The target is the N-acetyltransferase domain of GCN5-related N-acetyltransferase 9 from Arabidopsis thaliana.

Target sequence: SALLEATGSEPLSLEQEYEMQLSWTQDPNKRTFIVLDKDFVKGDLAHGQPHVEAMTGDVNIYMNDVDDPKVAEVEIMIAEPRSRGKGLGKESVLIMMAYGVKNLEIHKFTAKIGESNTASLSLFRKLGFEESSYSGIFKEVTLEYPVT

Starting minibinder: MSRAELIRRLEAALAPLGFRVFVLAEDEDEITVRLENDEGFSQEGNLDWSPDLTDAEADDMVEEVATHMQREGRRDRRRR

Folding the sequences together gives this model.
Amino acid sequence: SALLEATGSEPLSLEQEYEMQLSWTQDPNKRTFIVLDKDFVKGDLAHGQPHVEAMTGDVNIYMNDVDDPKVAEVEIMIAEPRSRGKGLGKESVLIMMAYGVKNLEIHKFTAKIGESNTASLSLFRKLGFEESSYSGIFKEVTLEYPVT
Amino acid sequence: MSRAELIRRLEAALAPLGFRVFVLAEDEDEITVRLENDEGFSQEGNLDWSPDLTDAEADDMVEEVATHMQREGRRDRRRR
């Protein structure tokens, strides 16, 4: 699949500059990863401990499809301006998707993105997501990536 | 269909979901609404409207809005 080809042909770079940490959650239908920019990490990285100064965003998946529990919606935010433009979004989403396939048996990912959010649209399209629908009412594009 | 009738249909579909409809603007081919629940979650939508809007088109529009708000309401609750 395109996901496997991208993962197999490019090294996962989060260990090199950024680290994703799984956030504690009580919702079994949600997984949250905190994205850290290693350029701003002070001291040693510790699993499960947030480095607040290095926190730059998060990636979430929601298993919120009432008809198919193995369809997941992806949300990503890289909030810190100093961390944007470094490829963190693409790598974070790829790692989250790999996690979802391996650990949660997800077979399709979706993303719902406002049409004016050209950065997010570009990111997901470059990852191989394709438009499945558009809402003129909410000005929102739905993109999908079937793993199978 | 009149603007008022479209809004009444939307209100009827959204009330069971806990959303109220507030009309923000009416133009000759568009109605802008705010859809808001009691928990502070809201979204704005732009409804394409014309005097020639058919019942089938209105039903499709109302269903799209209701399905969207139900999903986003559940997502909002999970994010909190």
């Amino acid at each position: 699949s395109a996901l496997l080809e991208a993962t197999g042909s490019e090294p996962l770079s989060l260990e090199q500059e950024y680290e994703m940490q799984l956030s504690w959650t009580q919702d079994p239908n949600k997984r949250t990863f905190i994205v850290l920019d290693k350029d701003f990490v002070k001291g040693d990285l510790a699993h499960g401990q947030p480095h607040v100064e290095a926190m730059t965003g998060d990636v979430n998946i929601y298993m919120n499809d009432v008809d198919d529990p193995k369809v997941a919606e992806v949300e990503i935010m890289i909030a810190e301006p100093r961390s944007r433009g470094k490829g963190l979004g693409k790598e974070s989403v790829l790692i989250m998707m790999a996690y979802g396939v391996k650990n949660l048996e997800i077979h399709k990912f979706t993303a719902k993105i406002g049409e004016s959010n050209t950065a997010s649209l570009s990111l997901f399209r470059k990852l191989g997501f394709e438009e499945s629908s558009y809402s003129g009412i909410f000005k929102e594009v739905t993109l999908e990536y079937p793993v199978t | 269909m009149s603007r008022a009738e479209l809004i009444r249909r939307l209100e009827a579909a959204l009330a069971p979901l806990g959303f109220r409809v507030f009309v923000l603007a009416e133009d000759e081919d568009e109605i802008t609404v705010r859809l808001e629940n009691d928990e502070g979650f809201s979204q704005e939508g732009n409804l394409d409207w014309s005097p020639d809007l058919t019942d089938a088109e209105a039903d499709d529009m109302v269903e799209e809005v209701a399905t969207h708000m139900q999903r986003e309401g559940r997502r909002d609750r999970r994010r909190r």

All structures and binding effects described here were predicted by computation, and none was measured.

The first design, G45F, left predicted affinity about unchanged. Gly45, in the binder's third strand, had only grazed target Ile137 and Phe138, whereas phenylalanine packed against both. However, binder Asn46 lost its backbone hydrogen bond to Ile137, and binder Leu35 and Val65 lost packing on the same loop. The new contacts probably just offset the old ones, and the starting sequence remained the parent.

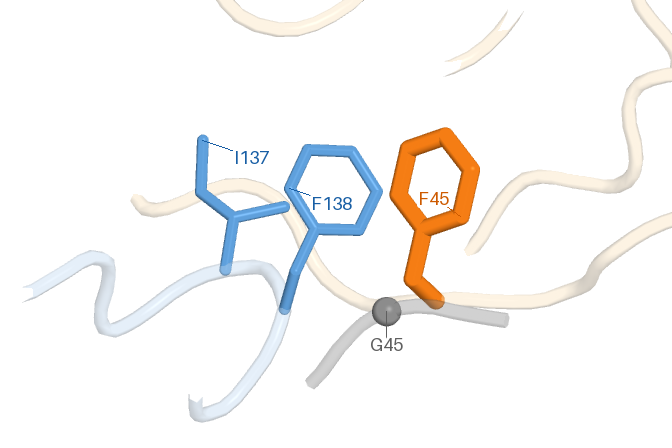
G45F beside target Ile137 and Phe138, with the old side chain in gray, the new one in orange and target residues in blue. In every panel, a dashed line is a polar contact in that particular model; the text follows the consensus of the predictions, so the two can differ.

Combining N46W with H68N gave a large predicted loss. In the parent, Asn46 paired backbone to backbone with target Ile137, and His68, on the binder's second helix, lay against target Phe138. The variant could not be placed reliably on the target, so its contacts could not explain the loss or show which swap was responsible.

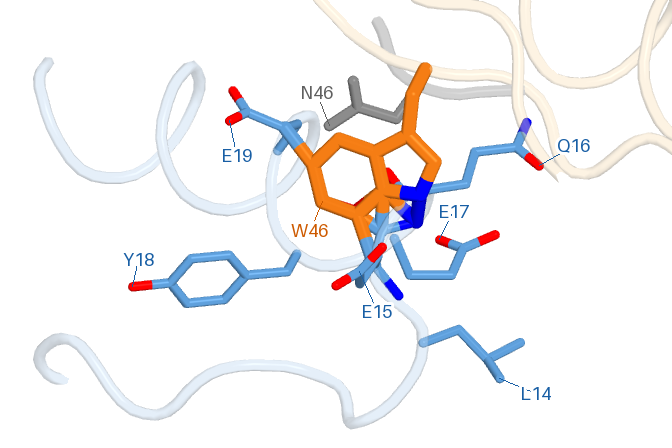
N46W near target Leu14 through Glu19, with the parent overlaid on the new pose.

The design with E30L and H68M was predicted to bind worse. Binder Glu30, in the second strand, had no consistent target contact, while His68 touched target Phe138. That made position 68 the likelier cause, but the swaps came together and the new binding mode was uncertain.

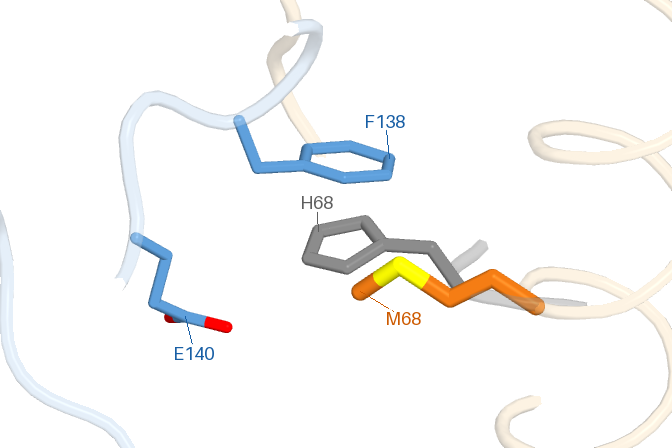
H68M with target Phe138 and Glu140.

With G45W and R78N, predicted affinity was far lower. One swap put the largest side chain where glycine had sat close to target Ile137 and Phe138, and the other shortened a residue near the end of the second helix that had rested on target Asn29. Tryptophan may have crowded the loop, though no dependable pose emerged to support that idea.

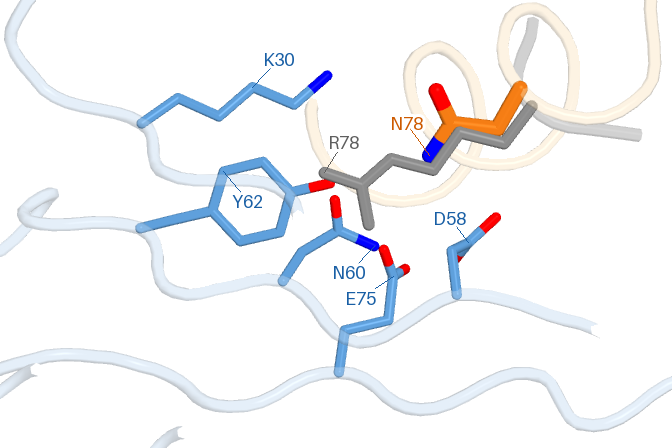
R78N with target Lys30, Asp58, Asn60, Tyr62 and Glu75, with the parent superimposed on the new pose.

H68D plus R75G, both on the second helix, was predicted to bind about as well as the parent. Binder Asp68 stayed against target Phe138 and added a salt bridge to Lys112. Removing binder Arg75 cost the salt bridges to target Glu73 and Glu75, while the binder shifted and the glycine backbone hydrogen-bonded to target Asp27. Gains and losses seem to have balanced, and neither swap was kept.

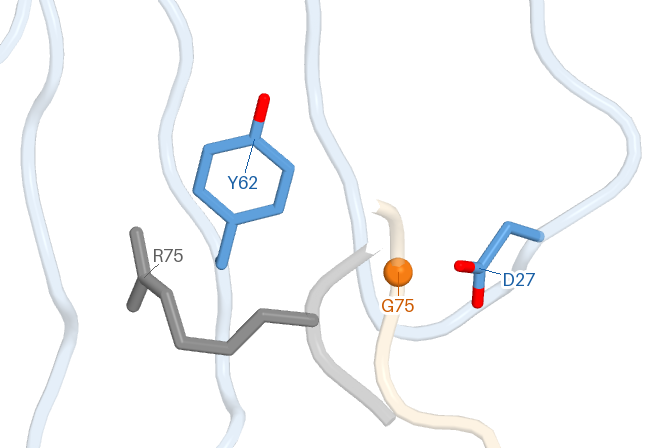
R75G near target Asp27 and Tyr62, with the parent laid over the new pose.

E64M alone brought a predicted loss. Glu64, on the binder's second helix, had done two jobs, hydrogen-bonding to target Ser135 and packing against Ile137. Methionine offers nonpolar surface but is a poor hydrogen-bond acceptor, so the missing carboxylate was a plausible cause. The variant's placement was too uncertain to confirm it.

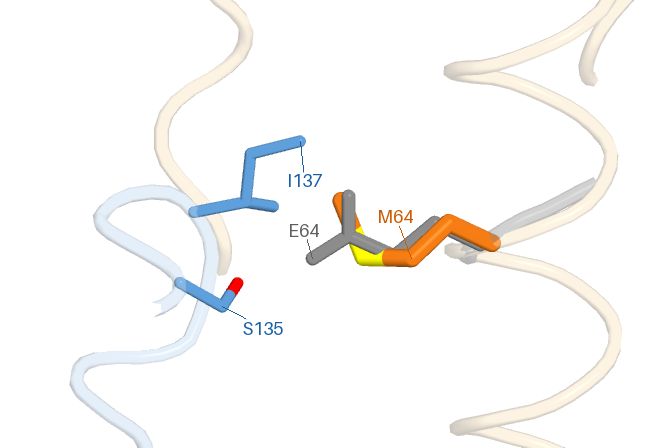
E64M with target Ser135 and Ile137, with the parent overlaid on the new pose.

Another single swap, H68V, lowered predicted affinity. Binder His68 had rested on target Phe138, and with valine there the model found no convincing arrangement. Valine is short, branched at the beta carbon and a relatively poor helix former, so either its reach or its shape could have been the problem.

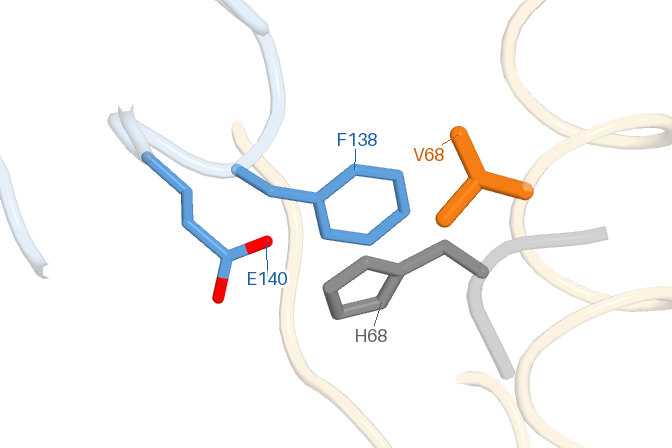
H68V beside target Phe138 and Glu140.

The design carrying V65A and R78Q was predicted to bind better and became the parent. Binder Ala65, on the second helix, kept valine's contact with target Phe138 but gave up Ile137, which binder Met61 now covered. Where Arg78 had only leaned on target Asn29, glutamine hydrogen-bonded to Asp27 and the Asn29 backbone, packed against Asp27 and Tyr62, and bonded through its own backbone to Lys30. Binder Arg71 and Arg74 also reached target Asn64. The helix appeared to sit more snugly, although either swap could have been responsible.

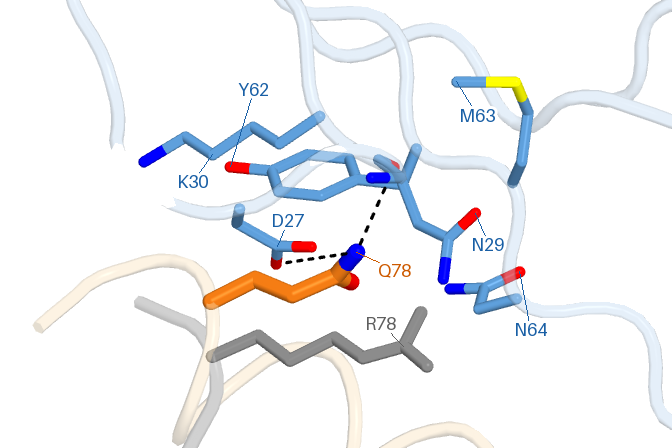
R78Q among target Asp27, Asn29, Lys30 and Tyr62 through Asn64.

Adding S42G and T67R produced a predicted gain, and both were carried forward. Position 42, in the binder's third strand, made no steady contact as serine or glycine. Thr67 on the second helix had made none either, but the longer, positively charged arginine formed a salt bridge with the target's Asp67. Binder Arg74 also engaged that loop, touching Val66 and hydrogen-bonding to the Asp65 backbone. The new charge pair was the more visible explanation, but an indirect effect of the glycine could not be excluded.

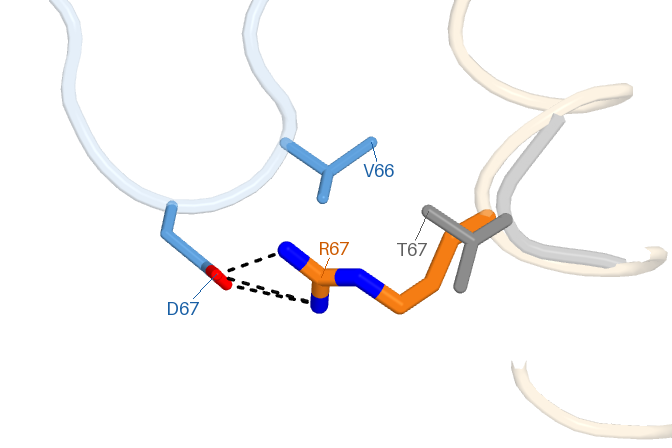
T67R with target Val66 and Asp67.

Q43E with L47F, both in the third strand, gave a slight predicted loss. Binder residue 43 only brushed target Phe138 before and after, and phenylalanine at 47 packed against target Ile137 as leucine had. The bigger ring found no new partner, and the contacts did not explain the small decline.

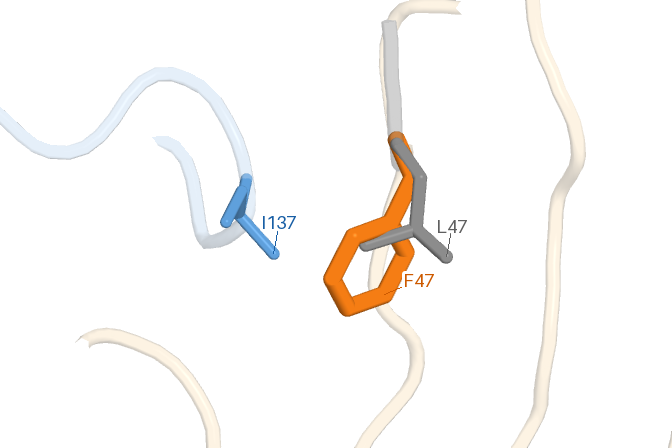
L47F next to target Ile137.

Predicted affinity was lower for M61I together with R74N. Binder Met61 had packed against target Ile137, which the shorter, branched isoleucine hardly reached. Binder Arg74 had lain against target Asn64 and Val66 and hydrogen-bonded to the backbone of Asn64 and Asp65, while asparagine kept no steady contact at all. Both helix positions seemed to need length to span the gap, though their separate costs were unknown.

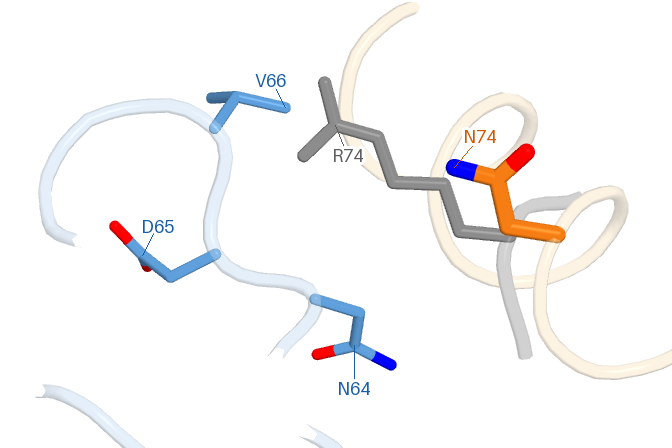
R74N with target Asn64, Asp65 and Val66.

The pair R75V and R79F, near the binder's C terminus, was predicted to bind worse. In the parent, both arginines packed against target Tyr62, with Arg75 forming a salt bridge to target Glu73 and Arg79 to target Glu75. Valine kept only the tyrosine contact, and phenylalanine found no stable partner. Binder Arg71 also lost its salt bridges to target Glu73 and Glu140. Nonpolar side chains were probably a poor match for this acidic stretch of the target's strands.

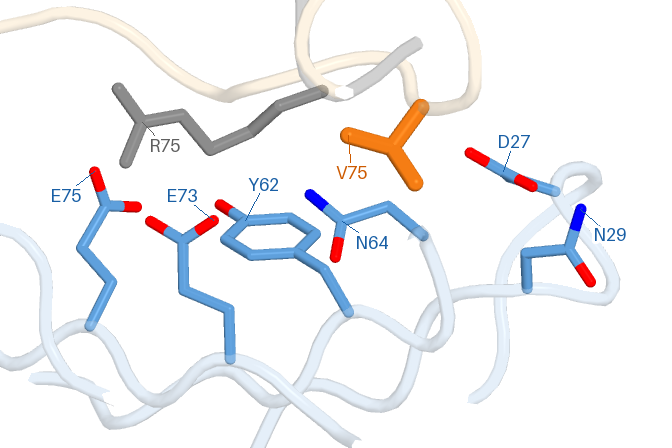
R75V with target Asp27, Asn29, Tyr62, Asn64, Glu73 and Glu75.

Q78L by itself raised predicted affinity, and this design became the parent. Leucine gave up glutamine's hydrogen bond to the target Asn29 backbone but retained the backbone bond to Lys30. Its packing extended from target Tyr62 alone to Asp27, Asn29 and Lys30 as well, and binder Arg71 gained a backbone hydrogen bond to target Asn64. Here the credit belonged to one swap. Even polar residues present carbon surfaces, and covering them with leucine, which also suits a helix, was apparently worth more than the lost bond.

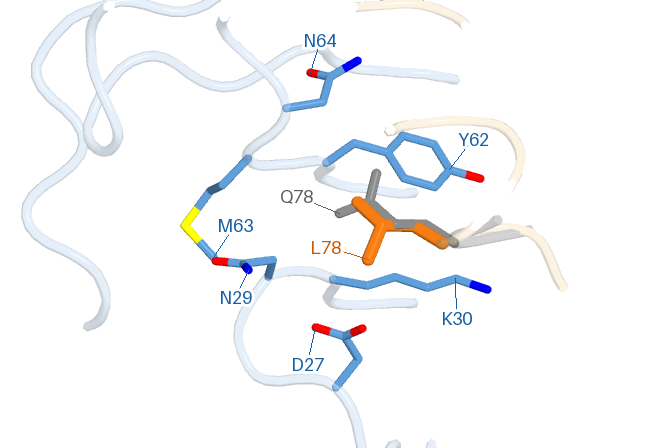
Q78L among target Asp27, Asn29, Lys30 and Tyr62 through Asn64.

R67S combined with L78R led to a large predicted loss. Serine at binder position 67 could not maintain the salt bridge to target Asp67. Arginine at 78 left the site that leucine had occupied and paired with target Asp58 and Glu75. The binder shifted, its Gln70 coming off target Val66 and its Arg71 off target Asn64. The new salt bridges evidently did not make up for the contacts given up along the helix.

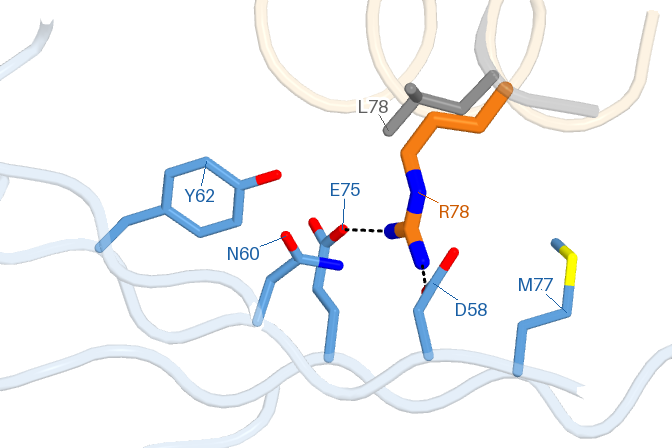
L78R with target Asp58, Asn60, Tyr62, Glu75 and Met77, with the parent superimposed on the new pose.

The design with A65F and M69I was predicted to bind far worse. Binder Phe65 touched both target Ile137 and Phe138, where alanine had touched only the latter, but Ile69 lost methionine's contact with Phe138. The binder's strands also let go of this loop: Leu35 and Leu47 lost their packing, and Asn46 its backbone hydrogen bond. A bulky ring at 65 may have wedged the loop away from them, although the change at 69 could have contributed.

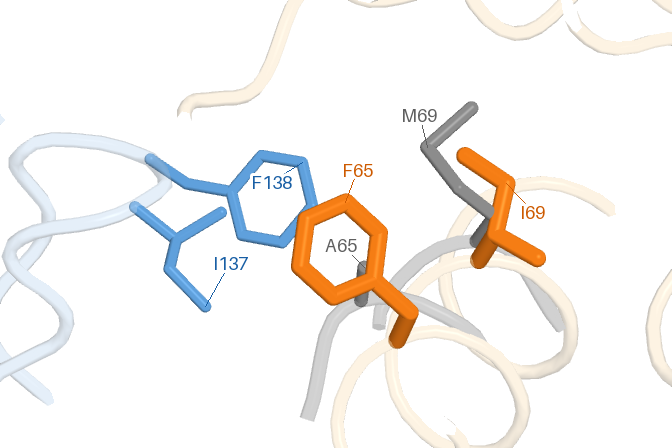
A65F and M69I beside target Ile137 and Phe138.

H68M, now tried alone on the current parent, made predicted affinity far lower. Methionine still packed against target Phe138, as histidine had. Binder Ala65 lost its contact with that ring, and binder Arg79 gained a backbone hydrogen bond to target Lys30. These modest changes did not explain the size of the loss, though the flat, polar histidine may have fitted in a way that a flexible, nonpolar chain could not.

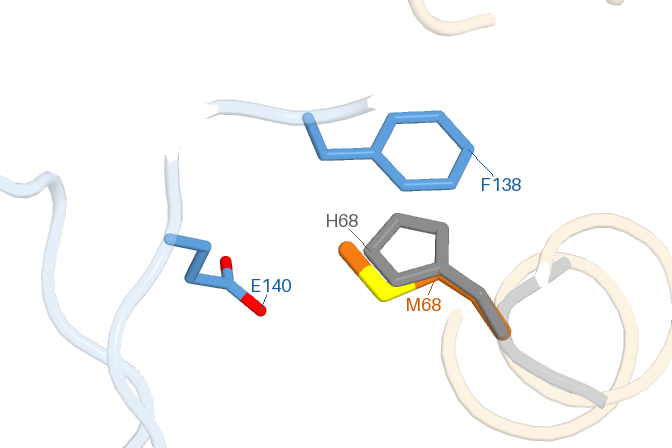
H68M next to target Phe138 and Glu140.

A65V and L78R, which restored two starting residues, caused a large predicted loss. Valine regained contact with target Ile137, while binder Met61 lost it. This time Arg78 stayed in leucine's site, adding a salt bridge to target Asp27 and a hydrogen bond to the Met63 backbone, but binder Arg71 lost its hold on target Asn64. With so much gained, the contacts did not readily account for the outcome. Crowding at 65 and the cost of stripping water from arginine were both possible reasons.

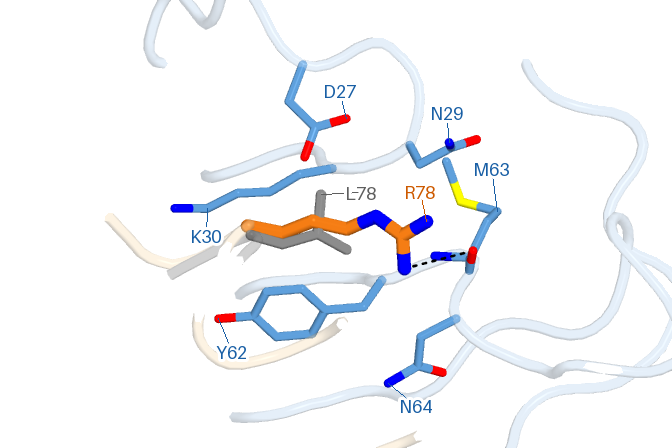
L78R among target Asp27, Asn29, Lys30 and Tyr62 through Asn64.

With E64N and L78H, the design was predicted to bind far worse. Binder Glu64 had hydrogen-bonded to target Ser135 and packed against it and Ile137, while Leu78 had nestled among target Asp27, Asn29, Lys30 and Tyr62. Shortening one and making the other polar may have loosened two separate anchors at once, but the new pose was too uncertain to tell.

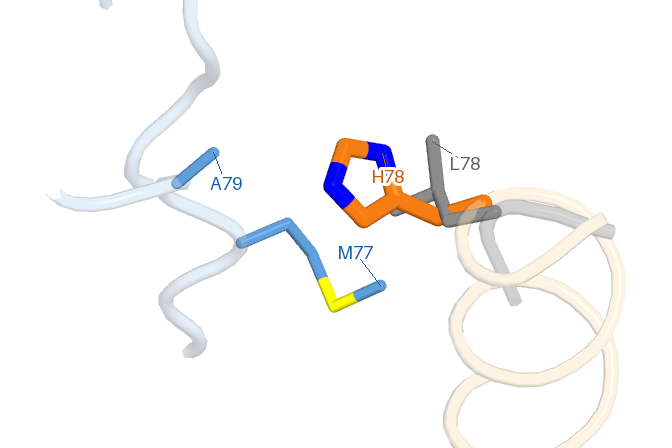
L78H near target Met77 and Ala79, with the parent overlaid on the new pose.

The best design overall was the one produced by Q78L. It carried S42G, V65A, T67R and R78L relative to the start, had a confidently modelled interface, and was predicted to bind far better than the starting minibinder.

Final sequence: MSRAELIRRLEAALAPLGFRVFVLAEDEDEITVRLENDEGFGQEGNLDWSPDLTDAEADDMVEEAARHMQREGRRDRLRR

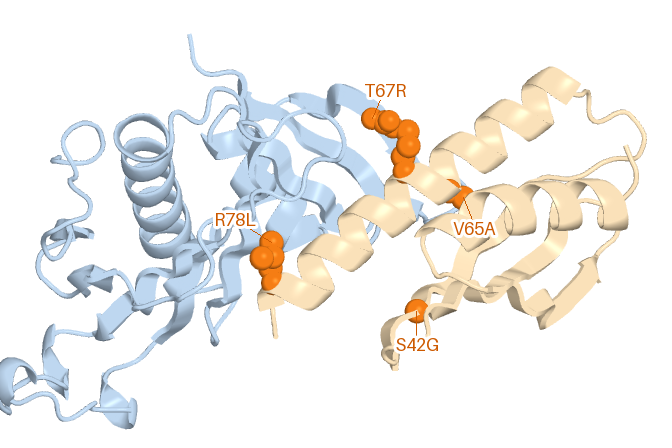
The final complex, with the target in pale blue, the binder in pale orange and side chains that differ from the start as orange spheres.

The predictions favor a binder that wraps around the target's Ile137 and Phe138 and lays a helix across the neighboring acidic surface. On the binder, Leu47, Met61 and Glu64 cover the isoleucine, while Leu35, Ala65, His68 and Met69 surround the phenylalanine and the backbone at 46 pairs with the loop. Position 64 favors glutamate, which can both pack and hydrogen-bond to target Ser135, and 65 appears best kept small. Histidine is the safest choice at 68, where methionine and valine each lowered predicted affinity and aspartate broke even only in a design that also carried R75G.

Along the helix, the predictions favor long, positive side chains: binder Arg67 for target Asp67, Arg71 for target Asn64 and Glu140, Arg74 for the target's Asn64 and Asp65, and Arg75 and Arg79 for target Glu73 and Glu75. Position 78 instead prefers leucine, packed beside target Tyr62. The predictions argue against shortening those arginines or making them nonpolar, and against returning arginine to 78, although that evidence comes from paired swaps. Extra aromatic bulk at binder positions 45, 46, 47 or 65 is also best avoided, since no design containing it gave a predicted gain.